# Designing a nanobody against a dinitrogenase iron-molybdenum cofactor biosynthesis domain-containing protein

The target was a dinitrogenase iron-molybdenum cofactor biosynthesis domain-containing protein: MRIAFASEDKMGLSGEVSAHFGRCPYYTFLEVEDGKVKKWEVLDNPYHGNHAPGKVPEFIHSCKADVIIAGGMGPRAIDFFDGFGIEAVTGAFGNIEDTLNAYLRGELRGAGGCHHDHPDSCGGH

The starting nanobody, numbered sequentially and not by an antibody scheme: QLQLVESGGGLVQAGGSMRLSCAASRNIGSYVVGWHRQAPGKQRELVAKIYKEDTYYADSVKGRFTISRDNTKNTVYLQMNSLKVEDTAVYYCAAFDVSLGEQYWGQGTQVTVSS

A model of the two together, with the target as the first chain:
């Protein structure tokens, strides 16, 4: 399974999840097998700050991701990820490795949980 | 408004093969096209999808099913080989227009695999 994280930096597993799925500077891709990270890579966001709807979801799809995890994304972006067959996860914050483990334990699921915390965790205020 | 019509379903013995077709009312070469299935009492699941040169298969069908397209006929196919009883489901074609962000569904075709 290949998981993309909207990322604030290039630190990999030690990095921080970005609040914004599409305005983040980087994406961290984790290859997870049997609950373990087999490898990871970090790519620049080619659409940082200037893109049409659907461009980031198409980029994430081209990177072979099954899941995208971020602090927030709008309903339009969620529709595009669903159309590509990519699971969109919102409400994530903090360390990437901790967030991965929460996701794998089933504690962080789906875009439907966007409003569990204060609005600044969803990105679209 | 895009219309999708599935065909090719029916009854088949376990170990057999079947090809499903999804005919579109217009060109869908730039769409994400997928096959989903829903078995009785279960949630609908993505089985296979194709977008440009990229394909995806669920683990349960990998190596047995092949998705392909013929853009001259506006048609996407699902070749199903080595069929198992657990493949019994209604199979749906879905097409997602990436430029408009719109999803379209067919009405479904029944596939029944008997032992």
């Amino acid at each position: 399974m290949r998981i993309a994280f909207a990322s604030e930096d290039k630190m990999g597993l030690s990095g921080e999840v970005s609040a914004h799925f599409g305005r983040c500077p980087y994406y961290t891709f984790l290859e997870v097998e049997d609950g373990k990270v087999k490898k990871w890579e970090v790519l620049d966001n080619p659409y940082h700050g200037n893109h049409a709807p659907g461009k980031v979801p198409e980029f994430i799809h081209s990177c072979k991701a099954d899941v995208i995890i971020a602090g927030g994304m709008g309903p339009r972006a969620i529709d595009f990820f669903d159309g590509f067959g990519i699971e969109a996860v919102t409400g994530a914050f903090g360390n990437i490795e901790d967030t991965l483990n929460a996701y794998l334990r089933g504690e962080l699921r789906g875009a439907g949980g966007c409003h569990h915390d204060h609005p600044d965790s969803c990105g679209g205020h | 408004q895009l219309q999708l019509v599935e065909s090719g379903g029916g009854l088949v013995q376990a170990g057999g093969s079947m090809r499903l077709s999804c005919a579109a009312s217009r060109n869908i070469g730039s769409y994400v096209v997928g096959w989903h299935r829903q078995a009785p009492g279960k949630q609908r699941e993505l089985v296979a999808k194709i977008y440009k040169e990229d394909t995806y298969y669920a683990d349960s069908v990998k190596g047995r099913f092949t998705i392909s397209r013929d853009n001259t006929k506006n048609t996407v196919y699902l070749q199903m080989n080595s069929l198992k009883v657990e493949d019994t489901a209604v199979y749906y074609c879905a097409a997602f227009d990436v430029s408009l962000g719109e999803q379209y569904w067919g009405q479904g075709t029944q596939v029944t695999v008997s032992s």

All structures and outcomes here were computed predictions, and none was confirmed by experiment.

## 1. L100A and Q103K

The CDR3 replacements L100A and Q103K gave a variant predicted to bind more tightly than the starting nanobody. The backbone of L100 had formed a hydrogen bond with target R76, whereas A100 made no lasting contact. Q103 had only grazed target G83, but K103 formed a salt bridge with D82 on a target helix. Pairing a long, positive side chain with this carboxylate probably outweighed the lost bond, although neither replacement was tested alone. Both were carried forward.

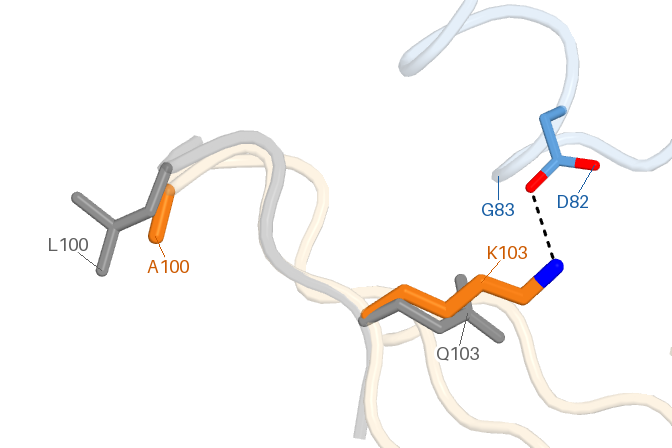
Q103K and L100A near target D82 and G83, with old side chains in gray, new ones in orange and target residues in blue. Only one of the repeated predictions is pictured each time, with dashes for its possible hydrogen bonds; the text goes by what most predictions agree on, which may be fewer bonds.

## 2. K52S and F96Y

With K52S in CDR2 and F96Y in CDR3, the variant greatly underperformed the best design so far in silico. K52 had formed a salt bridge with target E58, and F96 had rested against target F80 and G83. The variant could not be placed reliably, so its contacts were unknown. Serine lacks lysine's charge and reach, and tyrosine brings a hydroxyl to a nonpolar contact; either could have been costly.

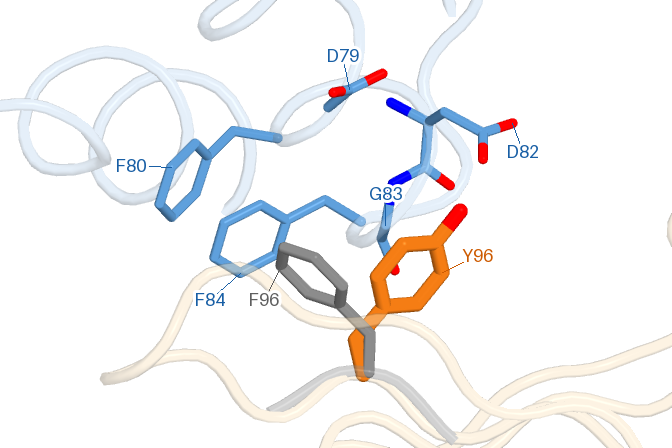
F96Y laid onto the earlier design's pose, near target F80, G83 and F84.

## 3. V32I and Y51F

Pairing V32I in CDR1 with Y51F in CDR2 was strongly disfavored by the calculation. V32 had leaned on target F84, while Y51 had lain against target E58, H61 and F84 and formed a hydrogen bond with E58. Although both replacements were conservative, no dependable binding arrangement emerged. Losing the tyrosine hydroxyl may have removed a polar anchor, or the larger isoleucine may have crowded F84.

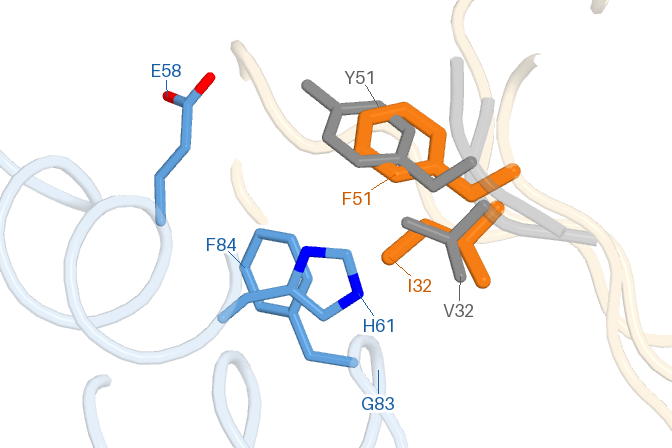
Y51F and V32I beside target E58, H61, G83 and F84.

## 4. V32Y, Y51I, Y56V and F96V

The variant carrying V32Y, Y51I, Y56V and F96V was far inferior by the score, and its position on the target was uncertain. It put a large ring where V32 had met target F84, and removed the rings of Y51 and F96 that had covered target H61, F84 and F80. Short, branched side chains probably could not cover the same surface. Y56 had merely brushed target D66, leaving its role unclear.

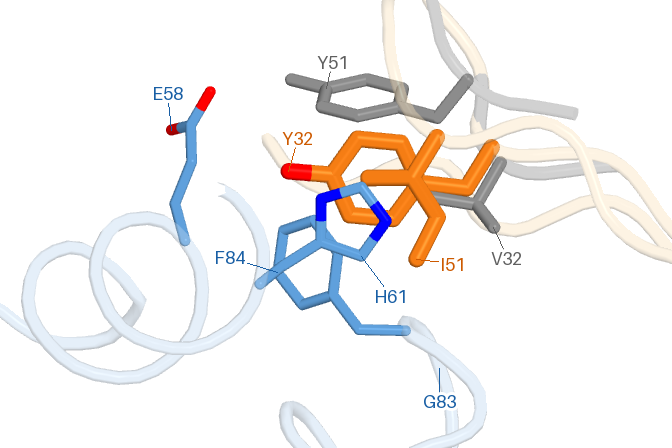
Y51I and V32Y superimposed on the earlier pose, with target E58, H61, G83 and F84.

## 5. V32F and K52Y

After V32F and K52Y, the nanobody was predicted to bind much more weakly than the best design so far. No trustworthy complex was obtained, so only the old contacts offered clues. Phenylalanine may have been too bulky for the space that valine occupied beside target F84, and a neutral tyrosine could not reproduce the charge pairing of K52 with target E58.

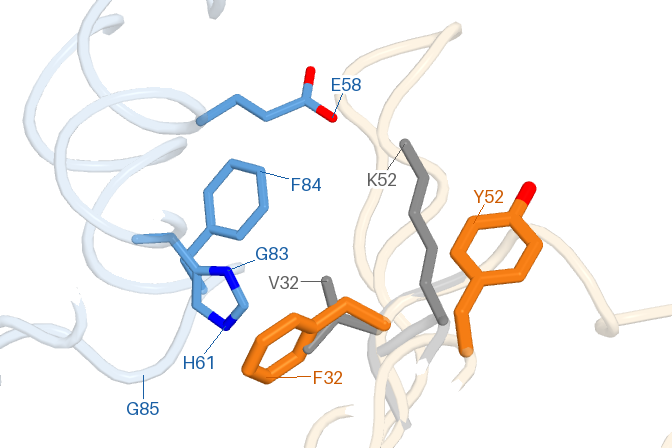
V32F and K52Y placed on the earlier pose, near target E58, H61 and F84.

## 6. Y51T and K103P

Y51T together with K103P underperformed by a wide margin in silico, leaving the binding mode unresolved. Threonine kept a hydroxyl but was probably too short to span target E58, H61 and F84 as Y51 had. Proline removed the charge that had paired with target D82, and its constrained backbone might also have distorted the end of CDR3.

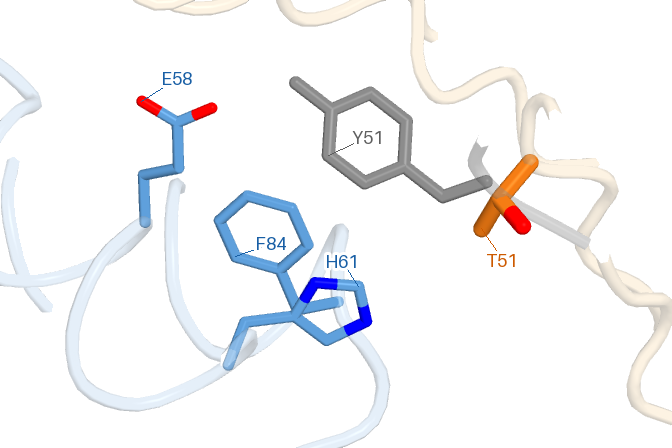
Y51T with target E58, H61 and F84.

## 7. V98Y and G101R

The CDR3 replacements V98Y and G101R were heavily disfavored by the calculation. V98 had sat against target F84, and G101 had lightly touched target F80; no new contacts could be assigned with confidence. Both replacements added bulk close to the target's aromatic rings, which suggested crowding. Losing glycine's flexibility could also have changed the shape of the loop.

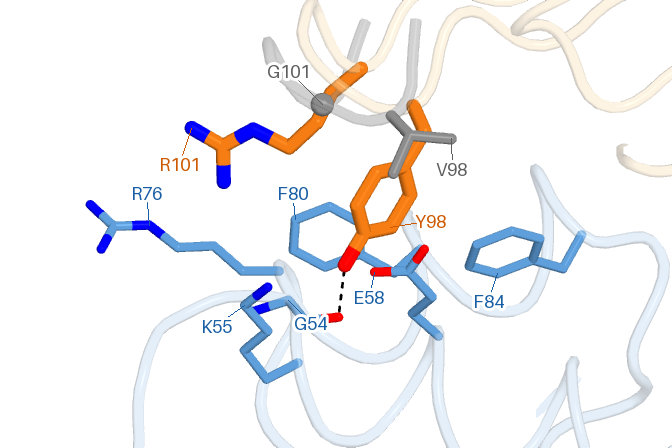
V98Y and G101R near target E58, R76, F80 and F84.

## 8. Y51F, D54E, F96H and G101R

Combining Y51F, D54E, F96H and G101R gave a design that was much inferior by the score and had no reliable placement. D54 in CDR2 had formed a salt bridge with target K64, and glutamate kept that charge on a longer arm. The variant also lacked the Y51 hydroxyl near target E58 and brought more polar side chains to the positions beside target F80. Any of these changes could have contributed.

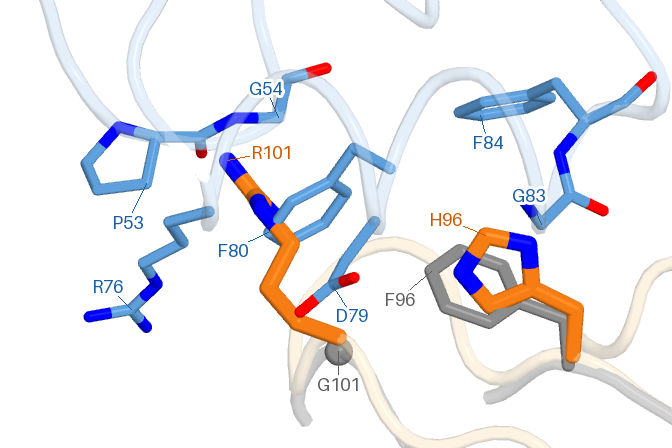
F96H and G101R overlaid on the earlier pose, with target R76, D79, F80 and G83.

## 9. Y51N, D54I, G101Y and K103A

A nanobody with Y51N, D54I, G101Y and K103A was predicted to bind far more weakly. Its contacts could not be established, but it no longer had the charged partners of target K64 and D82, or the ring that had lain against target H61 and F84. A tyrosine at binder position 101, previously near target F80, apparently did not compensate and may itself have been harmful.

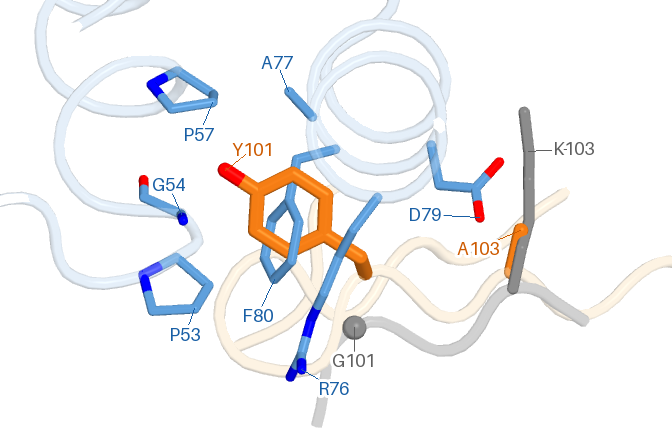
G101Y and K103A laid onto the earlier pose, near target R76, D79 and F80.

## 10. S30N, F96L, V98W and K103R

The set S30N, F96L, V98W and K103R underperformed severely in silico and yielded no convincing complex. S30 in CDR1 had made no persistent contact, and arginine preserved the positive charge that had faced target D82. The nonpolar replacements were therefore the likelier causes, though neither was isolated: leucine offered less surface to target F80 and G83, while tryptophan needed much more room than valine beside target F84.

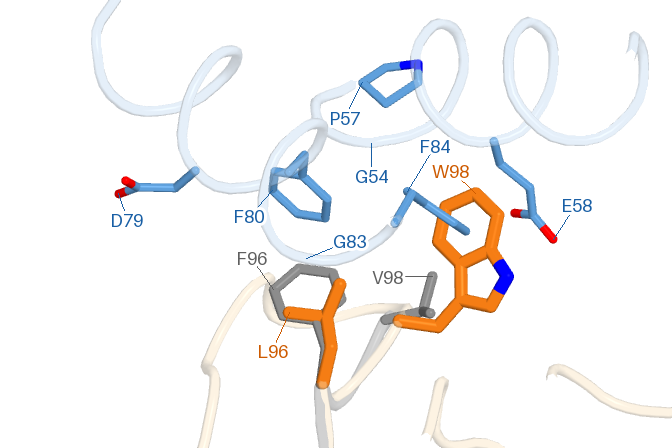
V98W and F96L superimposed on the earlier pose, with target E58, F80, G83 and F84.

## 11. F96R and G101I

F96R with G101I was sharply disfavored by the calculation, and the nanobody's orientation remained uncertain. Arginine put a flexible, charged group where a flat ring had covered target F80 and G83, and burying a charge without a partner is usually expensive. Isoleucine may also have stiffened CDR3 where glycine had skimmed F80.

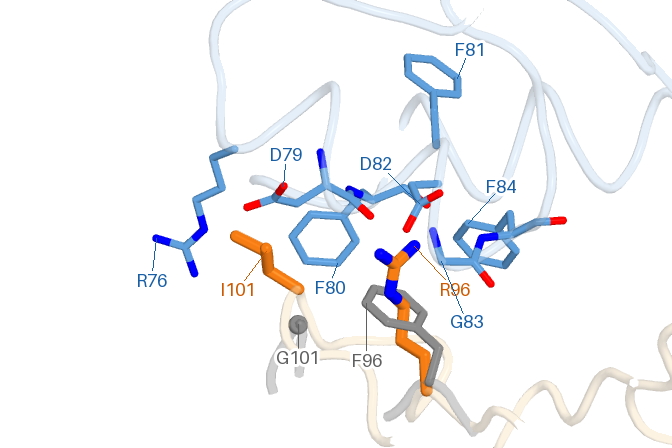
F96R and G101I placed on the earlier pose, beside target D79, F80, D82 and G83.

## 12. D54N and F96L

With D54N and F96L, the variant was inferior by the score to the best design so far, and it adopted a different pose. The neutral N54 lost the salt bridge with target K64 and found no steady partner. L96 lay against target A19, G71 and F93, in place of the F80 and G83 that phenylalanine had contacted. Weakening the two anchors together probably let the nanobody settle elsewhere, which showed that new contacts need not mean a better interface.

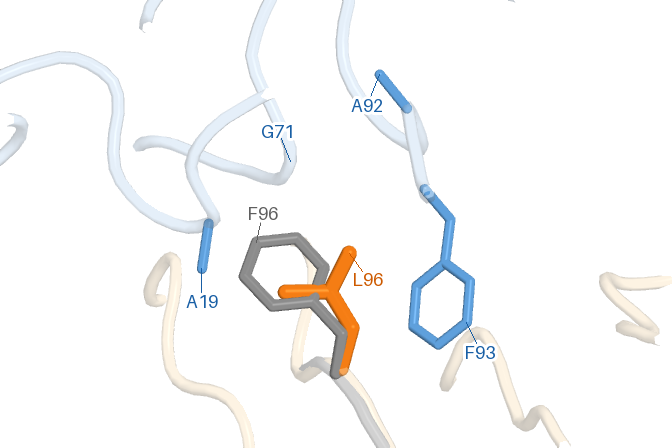
F96L near target A19, G71, A92 and F93, with the old binder laid onto the new pose.

## 13. Y51K, D54H, F96R and K103R

The replacements Y51K, D54H, F96R and K103R led to much weaker predicted binding, with no well-defined pose. The aromatic side chains that had met target F84 and F80 both became positively charged, and target K64 lost its acidic partner. Although this target surface included the acidic E58 and D82, extra positive charge seemed a poor substitute for ring packing.

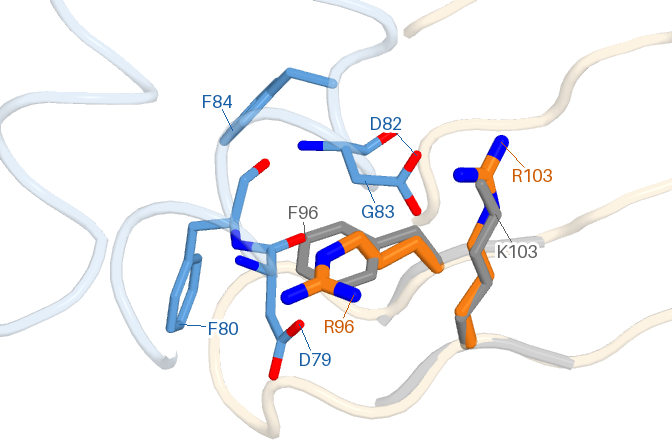
F96R and K103R overlaid on the earlier pose, with target D79, F80, D82 and G83.

## 14. V32M and D54S

The V32M and D54S variant greatly underperformed in silico and could not be positioned with confidence. Methionine kept binder position 32 nonpolar, but its longer, more mobile chain may have fitted target F84 less well than compact valine. Serine could not maintain the salt bridge with target K64. The two effects could not be separated.

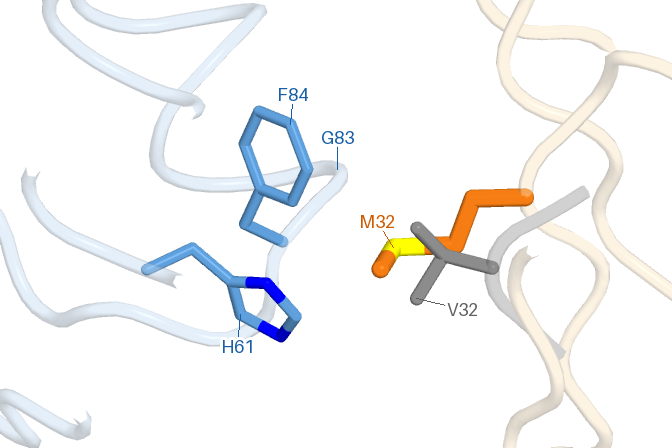
V32M beside target H61, G83 and F84.

## 15. Y51F and Y56L

Changing CDR2 with Y51F and Y56L was strongly disfavored by the calculation, and no credible pose resulted. Y51F had now appeared in several unsuccessful variants, consistent with a role for the hydrogen bond from Y51 to target E58. It had always come with other replacements, however, and here the loss of the Y56 ring near target D66 could also have mattered.

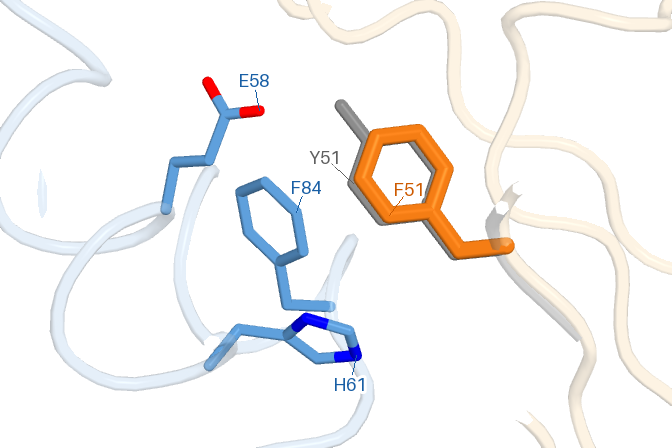
Y51F laid onto the earlier pose, with target E58, H61 and F84.

## 16. V32Y and F96W

Introducing V32Y and F96W made the design far inferior by the score, with its geometry undetermined. V32 and F96 had contacted neighboring parts of one target helix, at F84 and at F80 and G83. Because glycine has no side chain, G83 allowed a close approach to that helix, and the larger rings may have held the nanobody too far away.

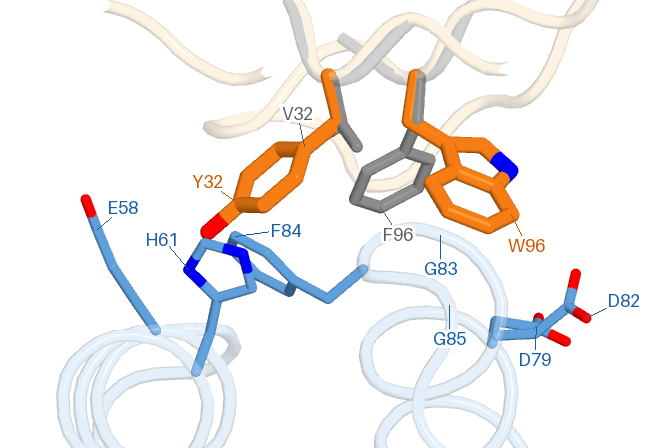
F96W and V32Y superimposed on the earlier pose, near target H61, D82, G83 and F84.

## 17. Y56H and V98W

The variant with Y56H and V98W was predicted to bind much more weakly, and its contacts were unresolved. Histidine offered a smaller ring where Y56 had only just reached target D66. As in variants 7 and 10, an aromatic residue replaced the V98 that had touched target F84, suggesting limited room there without proving it. Variant 1 remained the best design so far.

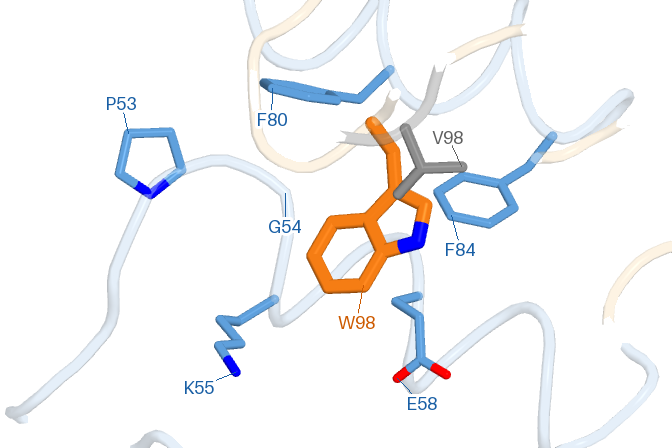
V98W near target G54, E58, F80 and F84.

## 18. I28V, Y31D, Y56W and E102K

The variant with I28V, Y31D, Y56W and E102K greatly outperformed the best design so far in silico. Where Y56 had made only glancing contact, W56 formed a hydrogen bond with D66 in a target loop, plausibly because the indole NH was better placed than the tyrosine hydroxyl. Binder K49 stopped packing against target F84 but kept its hydrogen bond to that residue's backbone.

Binder positions 28 and 31 in CDR1 and 102 in CDR3 had no stable target contact before or after. Y56W thus offered the most visible explanation, but the other replacements might have acted through loop shape or overall charge distribution, so the gain belonged to the set. All four were carried forward.

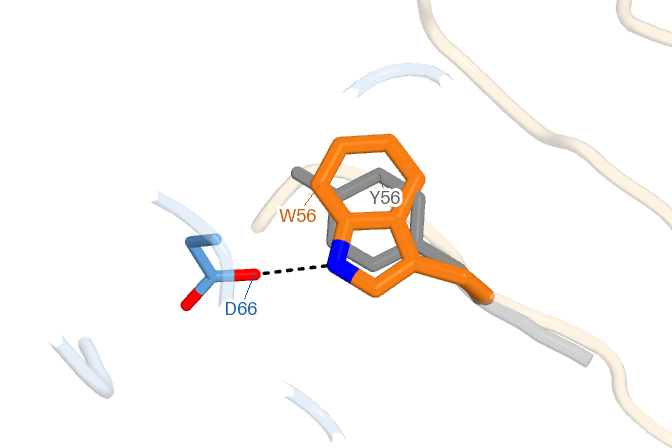
Y56W beside target D66.

## 19. K49H and Y51K

The CDR2 replacements K49H and Y51K were heavily disfavored by the calculation relative to variant 18, and left no dependable pose. Histidine may have been too short to reach the backbone of target F84 as K49 had. Lysine at position 51 could in principle have paired with target E58, but it lacked the flat ring that Y51 had laid against target E58, H61 and F84. Neither replacement was kept.

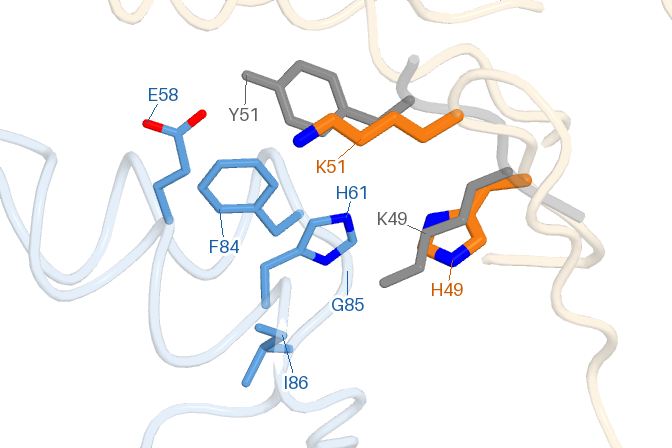
Y51K and K49H with target E58, H61, F84, G85 and I86.

## What the predictions favored

The overall best design was variant 18, which carried I28V, Y31D, Y56W, L100A, E102K and Q103K and was predicted to bind far more tightly than the starting nanobody, through a confidently modelled interface.

Its sequence: QLQLVESGGGLVQAGGSMRLSCAASRNVGSDVVGWHRQAPGKQRELVAKIYKEDTWYADSVKGRFTISRDNTKNTVYLQMNSLKVEDTAVYYCAAFDVSAGKKYWGQGTQVTVSS

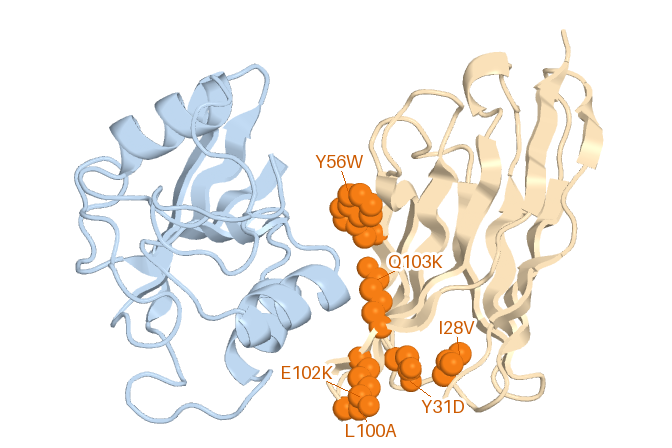
The whole final complex, with the target in pale blue, the binder in pale orange and side chains that differ from the start as orange spheres.

The predictions favored a closely fitted nonpolar center over target F80, G83 and F84. The binder supplied compact valines at positions 32 and 98 against F84 and a phenylalanine at 96 against F80 and G83. A tyrosine at 51 spanned target E58, H61 and F84 and formed a hydrogen bond with E58.

Around this center, the favored design matched the target's polar groups. Binder K52 and K103 paired with target E58 and D82, and binder D54 with target K64. Binder K49 formed a hydrogen bond with the backbone of target F84, and binder W56 formed one with target D66.

The calculations disfavored variants that enlarged the two valines, replaced Y51 or F96 even conservatively, put bulk at binder G101 or removed the partner of a charged target residue. Because every variant combined replacements, these were patterns and not isolated effects. Both predicted gains came from designs that left the nonpolar center intact and added a polar contact with a target aspartate at its edge.